# Editing a nanobody against a DUF7674 domain-containing protein

Target, a DUF7674 domain-containing protein from Bacillaceae: MITKQNVIPLLKEACPSFEPSEEVDLNDKDELQHELSRVAGHLISLEYNGQLQREPDVFEAIEQLYIEGEADVKEAVTTGLFQAMHEMIIDQQISPEEIGMLLKPHSLKWWKTIDHFSENSGEQ

Starting nanobody, numbered sequentially rather than by an antibody scheme: EVQLVESGGGLVQPGRSLTLSCAASGFTLSNLFVGWYRQAPGKQRELVAAIVGNRTNYADSVKGRFTISRDNAKNSIYLQMNSLRPEDTALYYCAALVPRELALYWGQGTQVTVSS

The two are predicted to dock like this:
Amino acid sequence: MITKQNVIPLLKEACPSFEPSEEVDLNDKDELQHELSRVAGHLISLEYNGQLQREPDVFEAIEQLYIEGEADVKEAVTTGLFQAMHEMIIDQQISPEEIGMLLKPHSLKWWKTIDHFSENSGEQ
Amino acid sequence: EVQLVESGGGLVQPGRSLTLSCAASGFTLSNLFVGWYRQAPGKQRELVAAIVGNRTNYADSVKGRFTISRDNAKNSIYLQMNSLRPEDTALYYCAALVPRELALYWGQGTQVTVSS
Repeated sequence: MITKQNVIPLLKEACPSFEPSEEVDLNDKDELQHELSRVAGHLISLEYNGQLQREPDVFEAIEQLYIEGEADVKEAVTTGLFQAMHEMIIDQQISPEEIGMLLKPHSLKWWKTIDHFSENSGEQ
Repeated sequence: EVQLVESGGGLVQPGRSLTLSCAASGFTLSNLFVGWYRQAPGKQRELVAAIVGNRTNYADSVKGRFTISRDNAKNSIYLQMNSLRPEDTALYYCAALVPRELALYWGQGTQVTVSS
């Protein structure tokens, strides 16, 4: 099982261009969630620049977080990473399908679940 | 045990208002994805309103008429339905995504009927 403290190192290894914050307590739920929102911002920036599909290791890492992650990891990835990514794609007018095409089966299931809650969203 | 219990449905006349409630037990609603769905006879279930993070989302057909809210102290969400129309007639479901469990829970539903 993957634990909270290993989430950011695993994602950094899979996406070397991401710069982790210094002095973050990865065992603290709120600090991990914030750091995952920074990962989300990085990945959406890559998508906006047409570069996210060149990072297949990050999608494998996200898939492993959903398969092998402890309950706290699954919560953090969903509320910190995917929720943040979904909010950012709305603001950038990127379709959820563009992200979904890059995801593996378990992570794709939960990406689609979040999308169903936002399916008819109004604009901010 | 995880439960979502809806209440507040009923028969109302067009143009009137109704408030639906959904109380959660066995888990905390804060920081979850929560929402109201509805299903009319012969139609697919559709999203009505949701709270996702700090955002609220509404179906176009209910914008300006319905308001979703959350009361964390009561572990409940609400749907205020104003200016009801016959096409709002449906079985209304509360739903919650519980990320720690990778689970989507549904309530049993509460019937709203808008008729003269």

All structures, and all verdicts on whether binding rose, fell or held, were computed rather than measured.

Step 1. R100I replaced an arginine in the binder's CDR3 that lay against target A71 and E75 and formed salt bridges with D72 and E75. Bearing this edit, the binder was predicted to bind far less strongly than the starting design, which remained the parent (the best design so far). The variant could not be placed reliably on the target. Isoleucine is short and uncharged, so the likely cost was the pairing with this acidic patch.

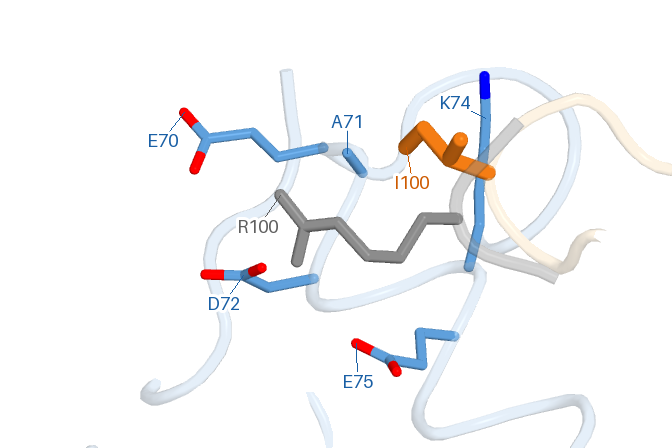
R100I laid onto the parent's pose near target A71, D72 and E75, with the old side chain gray, the new one orange and target residues blue. These views use one predicted model apiece and draw its polar contacts as dashes; the text counts only contacts that most of the models share.

Step 2. V52T+L102Q changed a CDR2 valine that touched target Q83 and F117, and a CDR3 leucine that sat against target Y66, K74 and W110. On evaluation, this binder was predicted to bind more weakly than the parent and was set aside. Binder T52 kept only F117, while Q102 lost Y66. Both edits put polar groups where hydrocarbon had packed, which probably loosened the fit, though their effects could not be separated.

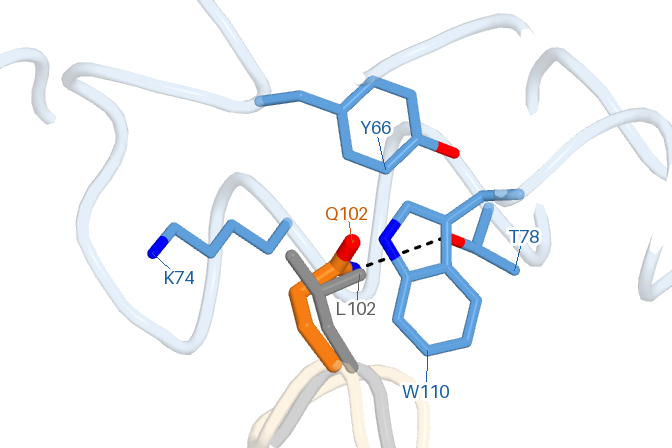
L102Q beside target Y66, K74, T78 and W110.

Step 3. N31T+L32A altered two CDR1 residues, neither in steady contact with the target. With this modification, predicted affinity rose, and the variant became the parent. Binder T31 now rested against target E75 and hydrogen-bonded to it, while A32 still made no lasting contact. In the binder's framework, Y37 gained a hydrogen bond to target H116. The new bonds may explain the gain, but the smaller alanine could also have helped the loop settle, so the credit belongs to the pair.

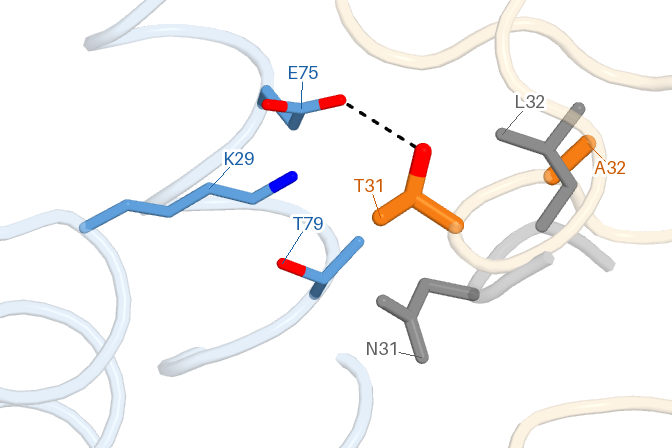
N31T+L32A with target K29, E75 and T79.

Step 4. L104Y exchanged a CDR3 leucine that leaned on target F117 for a tyrosine. In a word, the predicted effect was neutral, and the parent was kept. The tyrosine still met F117. Binder F33 and Y37 picked up contacts with target T78 and F117 respectively, but Y37 lost its hold on target H116, and binder V52 left target Q83. These gains and losses may have cancelled.

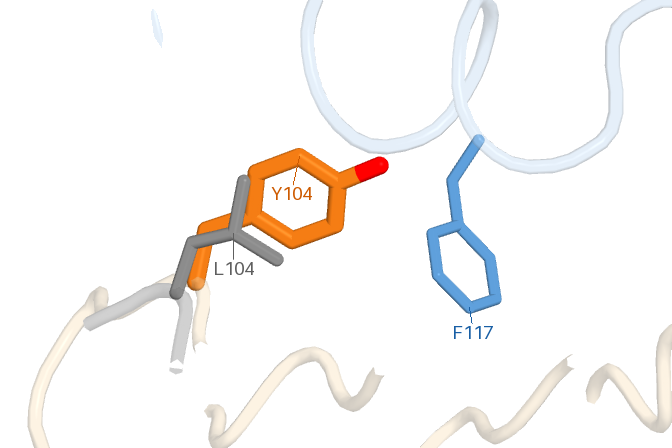
L104Y next to target F117.

Step 5. L104M gave the same leucine's place against target F117 to a methionine. Predicted binding improved after this edit, and it was carried forward. Binder M104 touched the same ring, and the only change elsewhere was that binder T31 stopped packing against target E75, so the contacts did not explain the gain. Possibly a flexible, sulfur-containing chain fitted the aromatic surface better than leucine or tyrosine did.

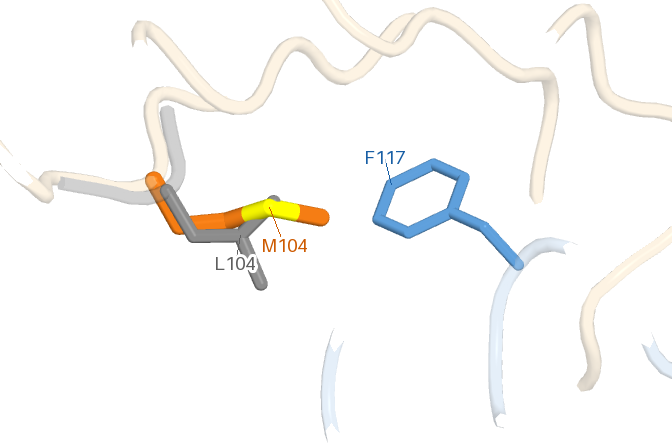
L104M next to target F117.

Step 6. F33L trimmed a CDR1 phenylalanine that contacted target Q83, I114 and F117. With leucine there, the binder was expected to bind with about the same strength, and the parent stayed. Binder L33 kept I114 and F117 but no longer reached Q83, while binder T31 regained its packing against target E75. A hydrophobic side chain apparently sufficed here, even without a ring.

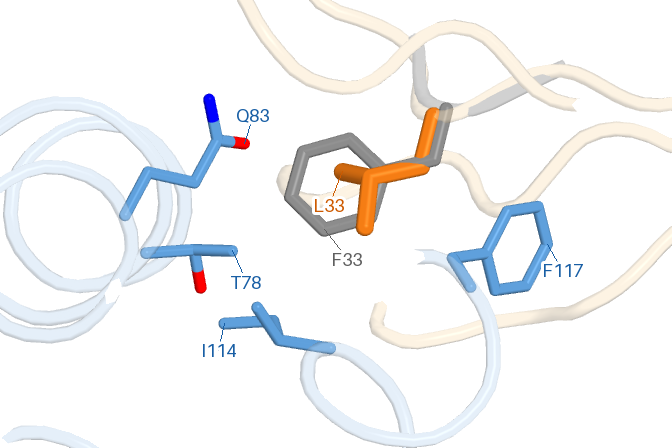
F33L among target T78, Q83, I114 and F117.

Step 7. V52Y+P99H enlarged both the CDR2 valine touching target Q83 and F117 and a CDR3 proline nestled against target E75, T78 and T79. When modelled, this binder bound far more weakly than the parent and was dropped. No dependable arrangement of the complex emerged. Either ring may have been too bulky for its site, and losing the proline may have loosened CDR3.

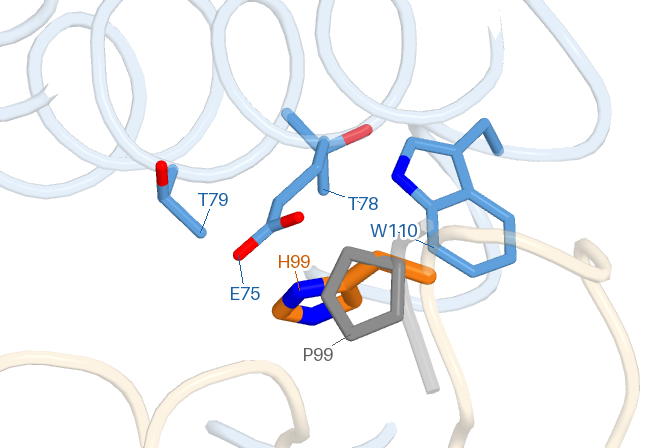
P99H with target E75, T78, T79 and W110.

Step 8. L102P put a proline in place of the CDR3 leucine that met target Y66, K74 and W110. Through this edit, computed affinity fell steeply, so the leucine stayed. The proline reached the same target residues, but binder Y37 lost both its hydrogen bond and its packing with target H116. Proline restricts the backbone and lacks an amide hydrogen, so it may have strained the loop and shifted the binder's seating.

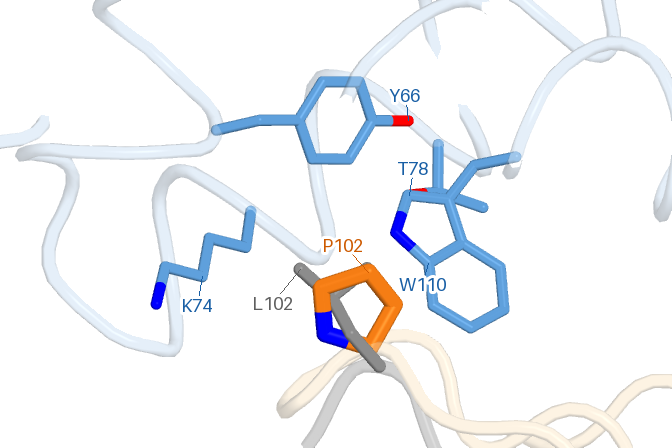
L102P beside target Y66, K74, T78 and W110.

Step 9. A103V added bulk to a CDR3 alanine that only grazed target W110. Put briefly, the prediction was much worse, and the edit was discarded. Valine likewise just brushed W110, and binder R100 even gained a salt bridge with target E75, leaving the loss unexplained by contacts. A side chain branched so near the backbone may have been a poor fit for the loop's shape.

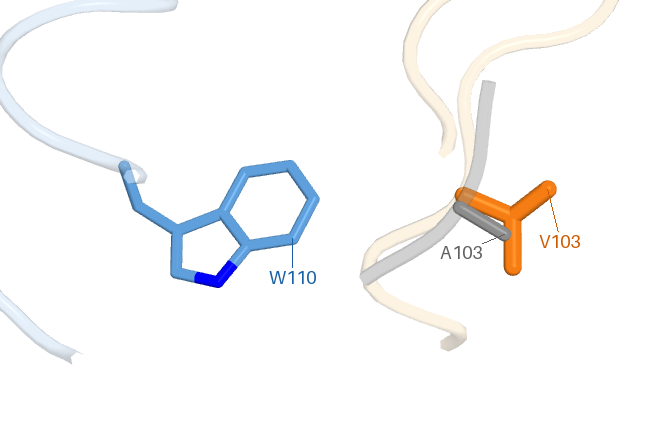
A103V near target W110.

Step 10. L97F substituted phenylalanine for a CDR3 leucine that lay against target W110 and F117. Modelled binding improved, and this variant became the parent. Binder F97 kept both aromatic partners and also reached target T113. Binder T31 again packed against target E75, while binder F33 lost target Q83. The larger, flat side chain probably filled the space by the target's two aromatic residues more completely.

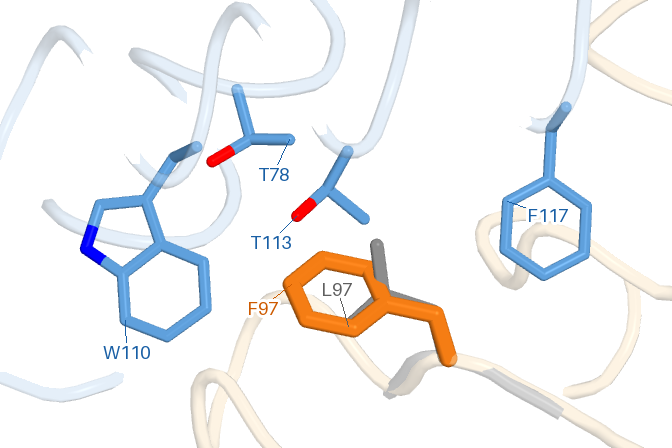
L97F among target T78, W110, T113 and F117.

Step 11. P99L changed only the CDR3 proline that contacted target E75, T78 and T79. Carrying this edit, the binder was predicted to bind far less strongly, and the proline was retained. Leucine missed T79, binder T31 lost its hydrogen bond to target E75, and binder R100 switched its salt bridge from target D72 to E75. The compact, rigid proline seems to have kept nearby binder residues aligned with this helix.

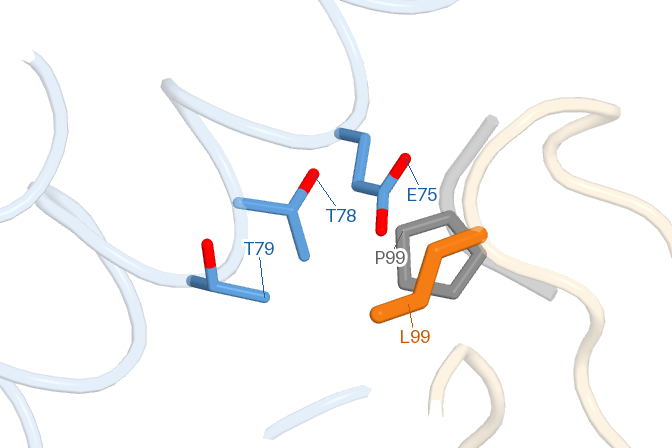
P99L beside target E75, T78 and T79.

Step 12. F97I+L102E edited two CDR3 residues, the phenylalanine against target W110, T113 and F117 and the leucine against target Y66, K74 and W110. Once evaluated, the pair gave far weaker predicted binding than the parent and was not kept. Binder I97 had the same partners as before, while E102 left Y66 and formed a salt bridge with K74. Binder P99 traded target E75 and T79 for W110. The salt bridge probably could not repay the cost of a charge in a largely nonpolar site, although losing the ring at 97 may also have mattered.

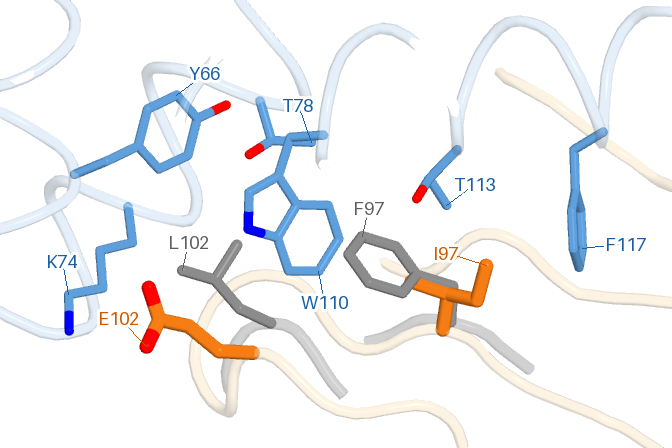
F97I+L102E with target Y66, K74, W110, T113 and F117.

Step 13. R100F replaced the CDR3 arginine, which in this parent touched target A71 and E75 and formed a salt bridge with D72. With the binder so modified, its expected affinity dropped sharply, and the parent stood. Phenylalanine lay against all of these target residues but could form no salt bridge. Together with R100I, this suggested that the acidic patch needed a positive partner, and that merely covering it was not enough.

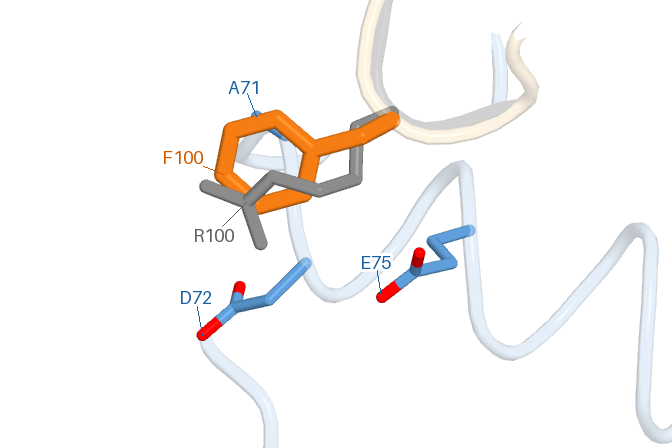
R100F beside target A71, D72 and E75.

Step 14. F33W+L102S enlarged the CDR1 phenylalanine, now against target T78, I114 and F117, and shrank the CDR3 leucine against target Y66, K74 and W110. The computed verdict, in short, was far worse, and neither edit was kept. Binder W33 added target T113 and a hydrogen bond to Q83, but S102 held only W110, and binder P99 lost target T79. Serine may have left a hydrophobic surface uncovered, or tryptophan may have crowded its site.

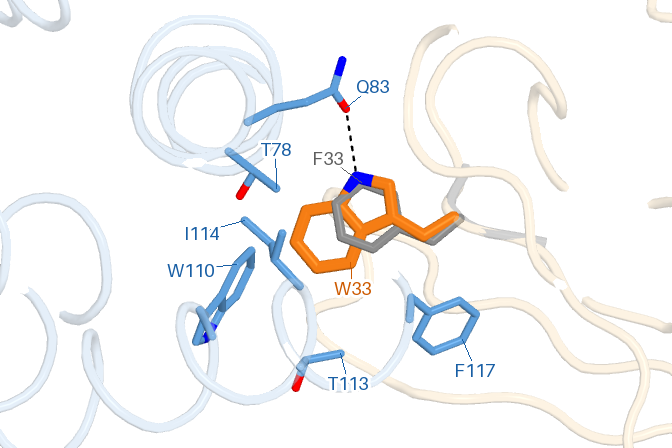
F33W among target T78, Q83, T113, I114 and F117.

Step 15. F33L+P99R changed that same phenylalanine, on target T78, I114 and F117, along with the CDR3 proline on target E75, T78 and T79. Predicted binding deteriorated severely, leaving the parent in place. The modelled complex was too uncertain for contacts to be read. Since F33L alone had been tolerated in an earlier parent and P99L alone had not, removing the proline was the likelier cause.

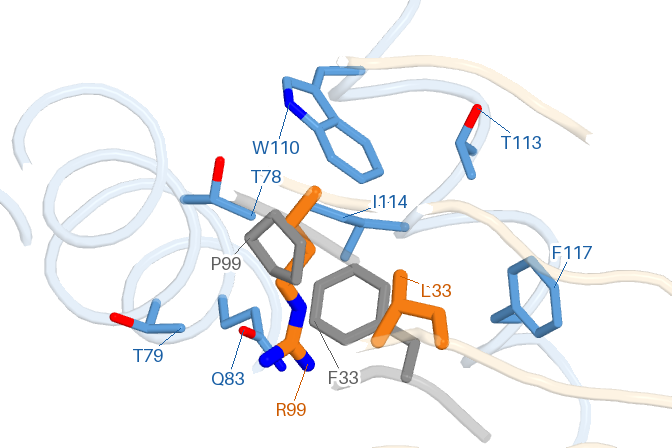
F33L+P99R with target T78, T79, Q83, I114 and F117.

Step 16. A50V enlarged a CDR2 alanine that sat against target F117. Bearing valine, the binder was computed to bind much less strongly, so the alanine remained. Binder V50 still touched F117, but framework residue L47 lost its contact with target H116. There was probably little room beside the target's ring, and the extra methyl groups may have pushed the surfaces apart.

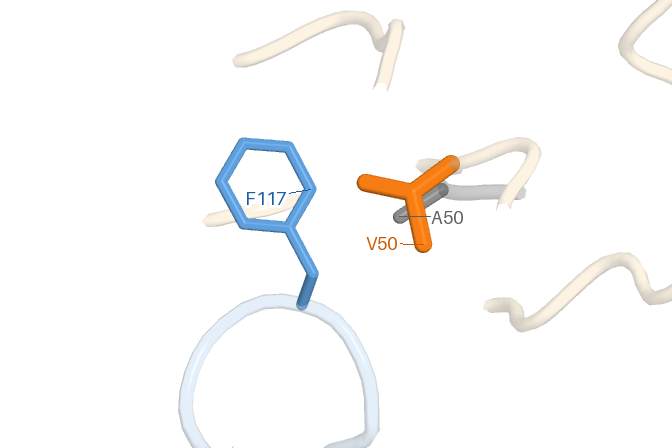
A50V next to target F117.

Step 17. N54K introduced a lysine at a CDR2 position that had no lasting contact with the target. On evaluation, this binder was predicted to bind about as strongly as the parent, which was retained. The lysine only skimmed target E87 and formed no salt bridge. Opposite charges that stay exposed to water often contribute little, which may have been the case here.

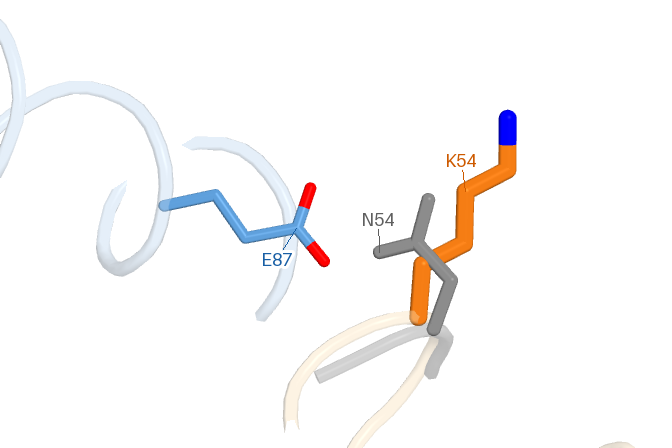
N54K near target E87.

Step 18. Y58H changed a CDR2 tyrosine that rested on target Q124, at the end of the target chain. Under this modification, modelled affinity held steady, and the edit was not adopted. Histidine instead hydrogen-bonded to target E123, with which binder K63 also formed a salt bridge, while binder N57 lost target S118. This tail is probably flexible, so one set of contacts may have served about as well as another.

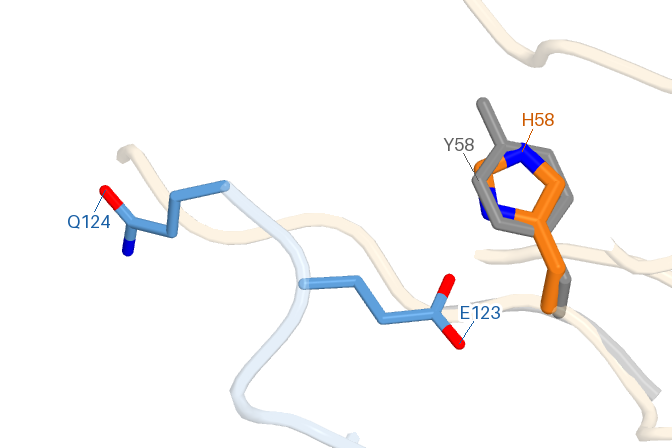
Y58H beside target E123 and Q124.

Step 19. T31R+L102Y replaced the CDR1 threonine hydrogen-bonded to target E75 and the CDR3 leucine against target Y66, K74 and W110. Summed up in a word, the prediction was neutral, and the parent stayed. Binder R31 formed salt bridges with target D30 and E75 and a hydrogen bond to target Q33, but came close to the like charge of target K29. Binder Y102 met target K109 and W110, while binder P99 left target E75 and T79 and gained a backbone hydrogen bond with W110. The new polar bonds may have been offset by repulsion and lost packing.

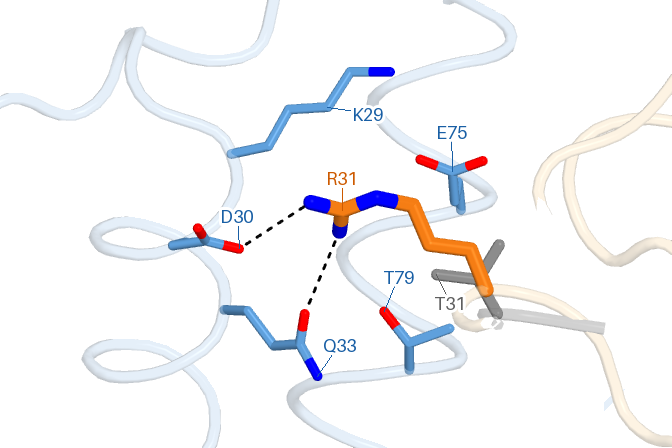
T31R among target K29, D30, Q33 and E75.

The best design overall was the parent established in step 10. It carried N31T+L32A+L97F+L104M and was predicted to bind far better than the start, with a confidently modelled interface.

Its sequence: EVQLVESGGGLVQPGRSLTLSCAASGFTLSTAFVGWYRQAPGKQRELVAAIVGNRTNYADSVKGRFTISRDNAKNSIYLQMNSLRPEDTALYYCAAFVPRELAMYWGQGTQVTVSS

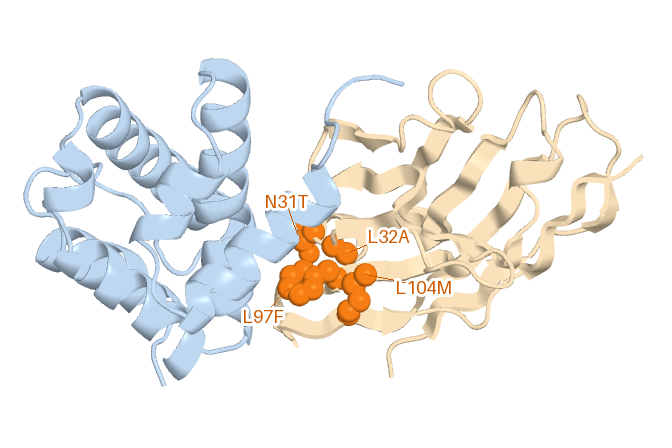
The whole final complex, with the target pale blue, the binder pale orange and the side chains that differ from the start as orange spheres.

The predictions favored a binder that fitted hydrophobic side chains closely around the target helix bearing W110, T113, I114 and F117. On the binder, that meant phenylalanine at 97, methionine at 104, a small alanine at 50, and phenylalanine or leucine at 33. Binder L47 and V52 completed the surround of target F117, and binder Y37 hydrogen-bonded to target H116. Leucine suited binder position 102, against target Y66, K74 and W110. Tyrosine there was tolerated, while glutamine, glutamate and serine appeared in weaker variants, though all four were tried only alongside another edit.

Along the target helix running through D72, E75 and T79, the predictions favored a positively charged arginine at binder position 100 and a rigid proline at 99. Threonine at 31, introduced together with alanine at 32, added a hydrogen bond to target E75. The edits at binder positions 54 and 58 made little predicted difference.

The changes to avoid, by these predictions, were hydrophobic replacements for binder R100, loss of the proline at 99, a new proline at 102, and valine in place of alanine at 50 or 103. Several of these kept their target neighbors and still fared far worse, which suggests that charge, size and loop shape matter as much as making contact.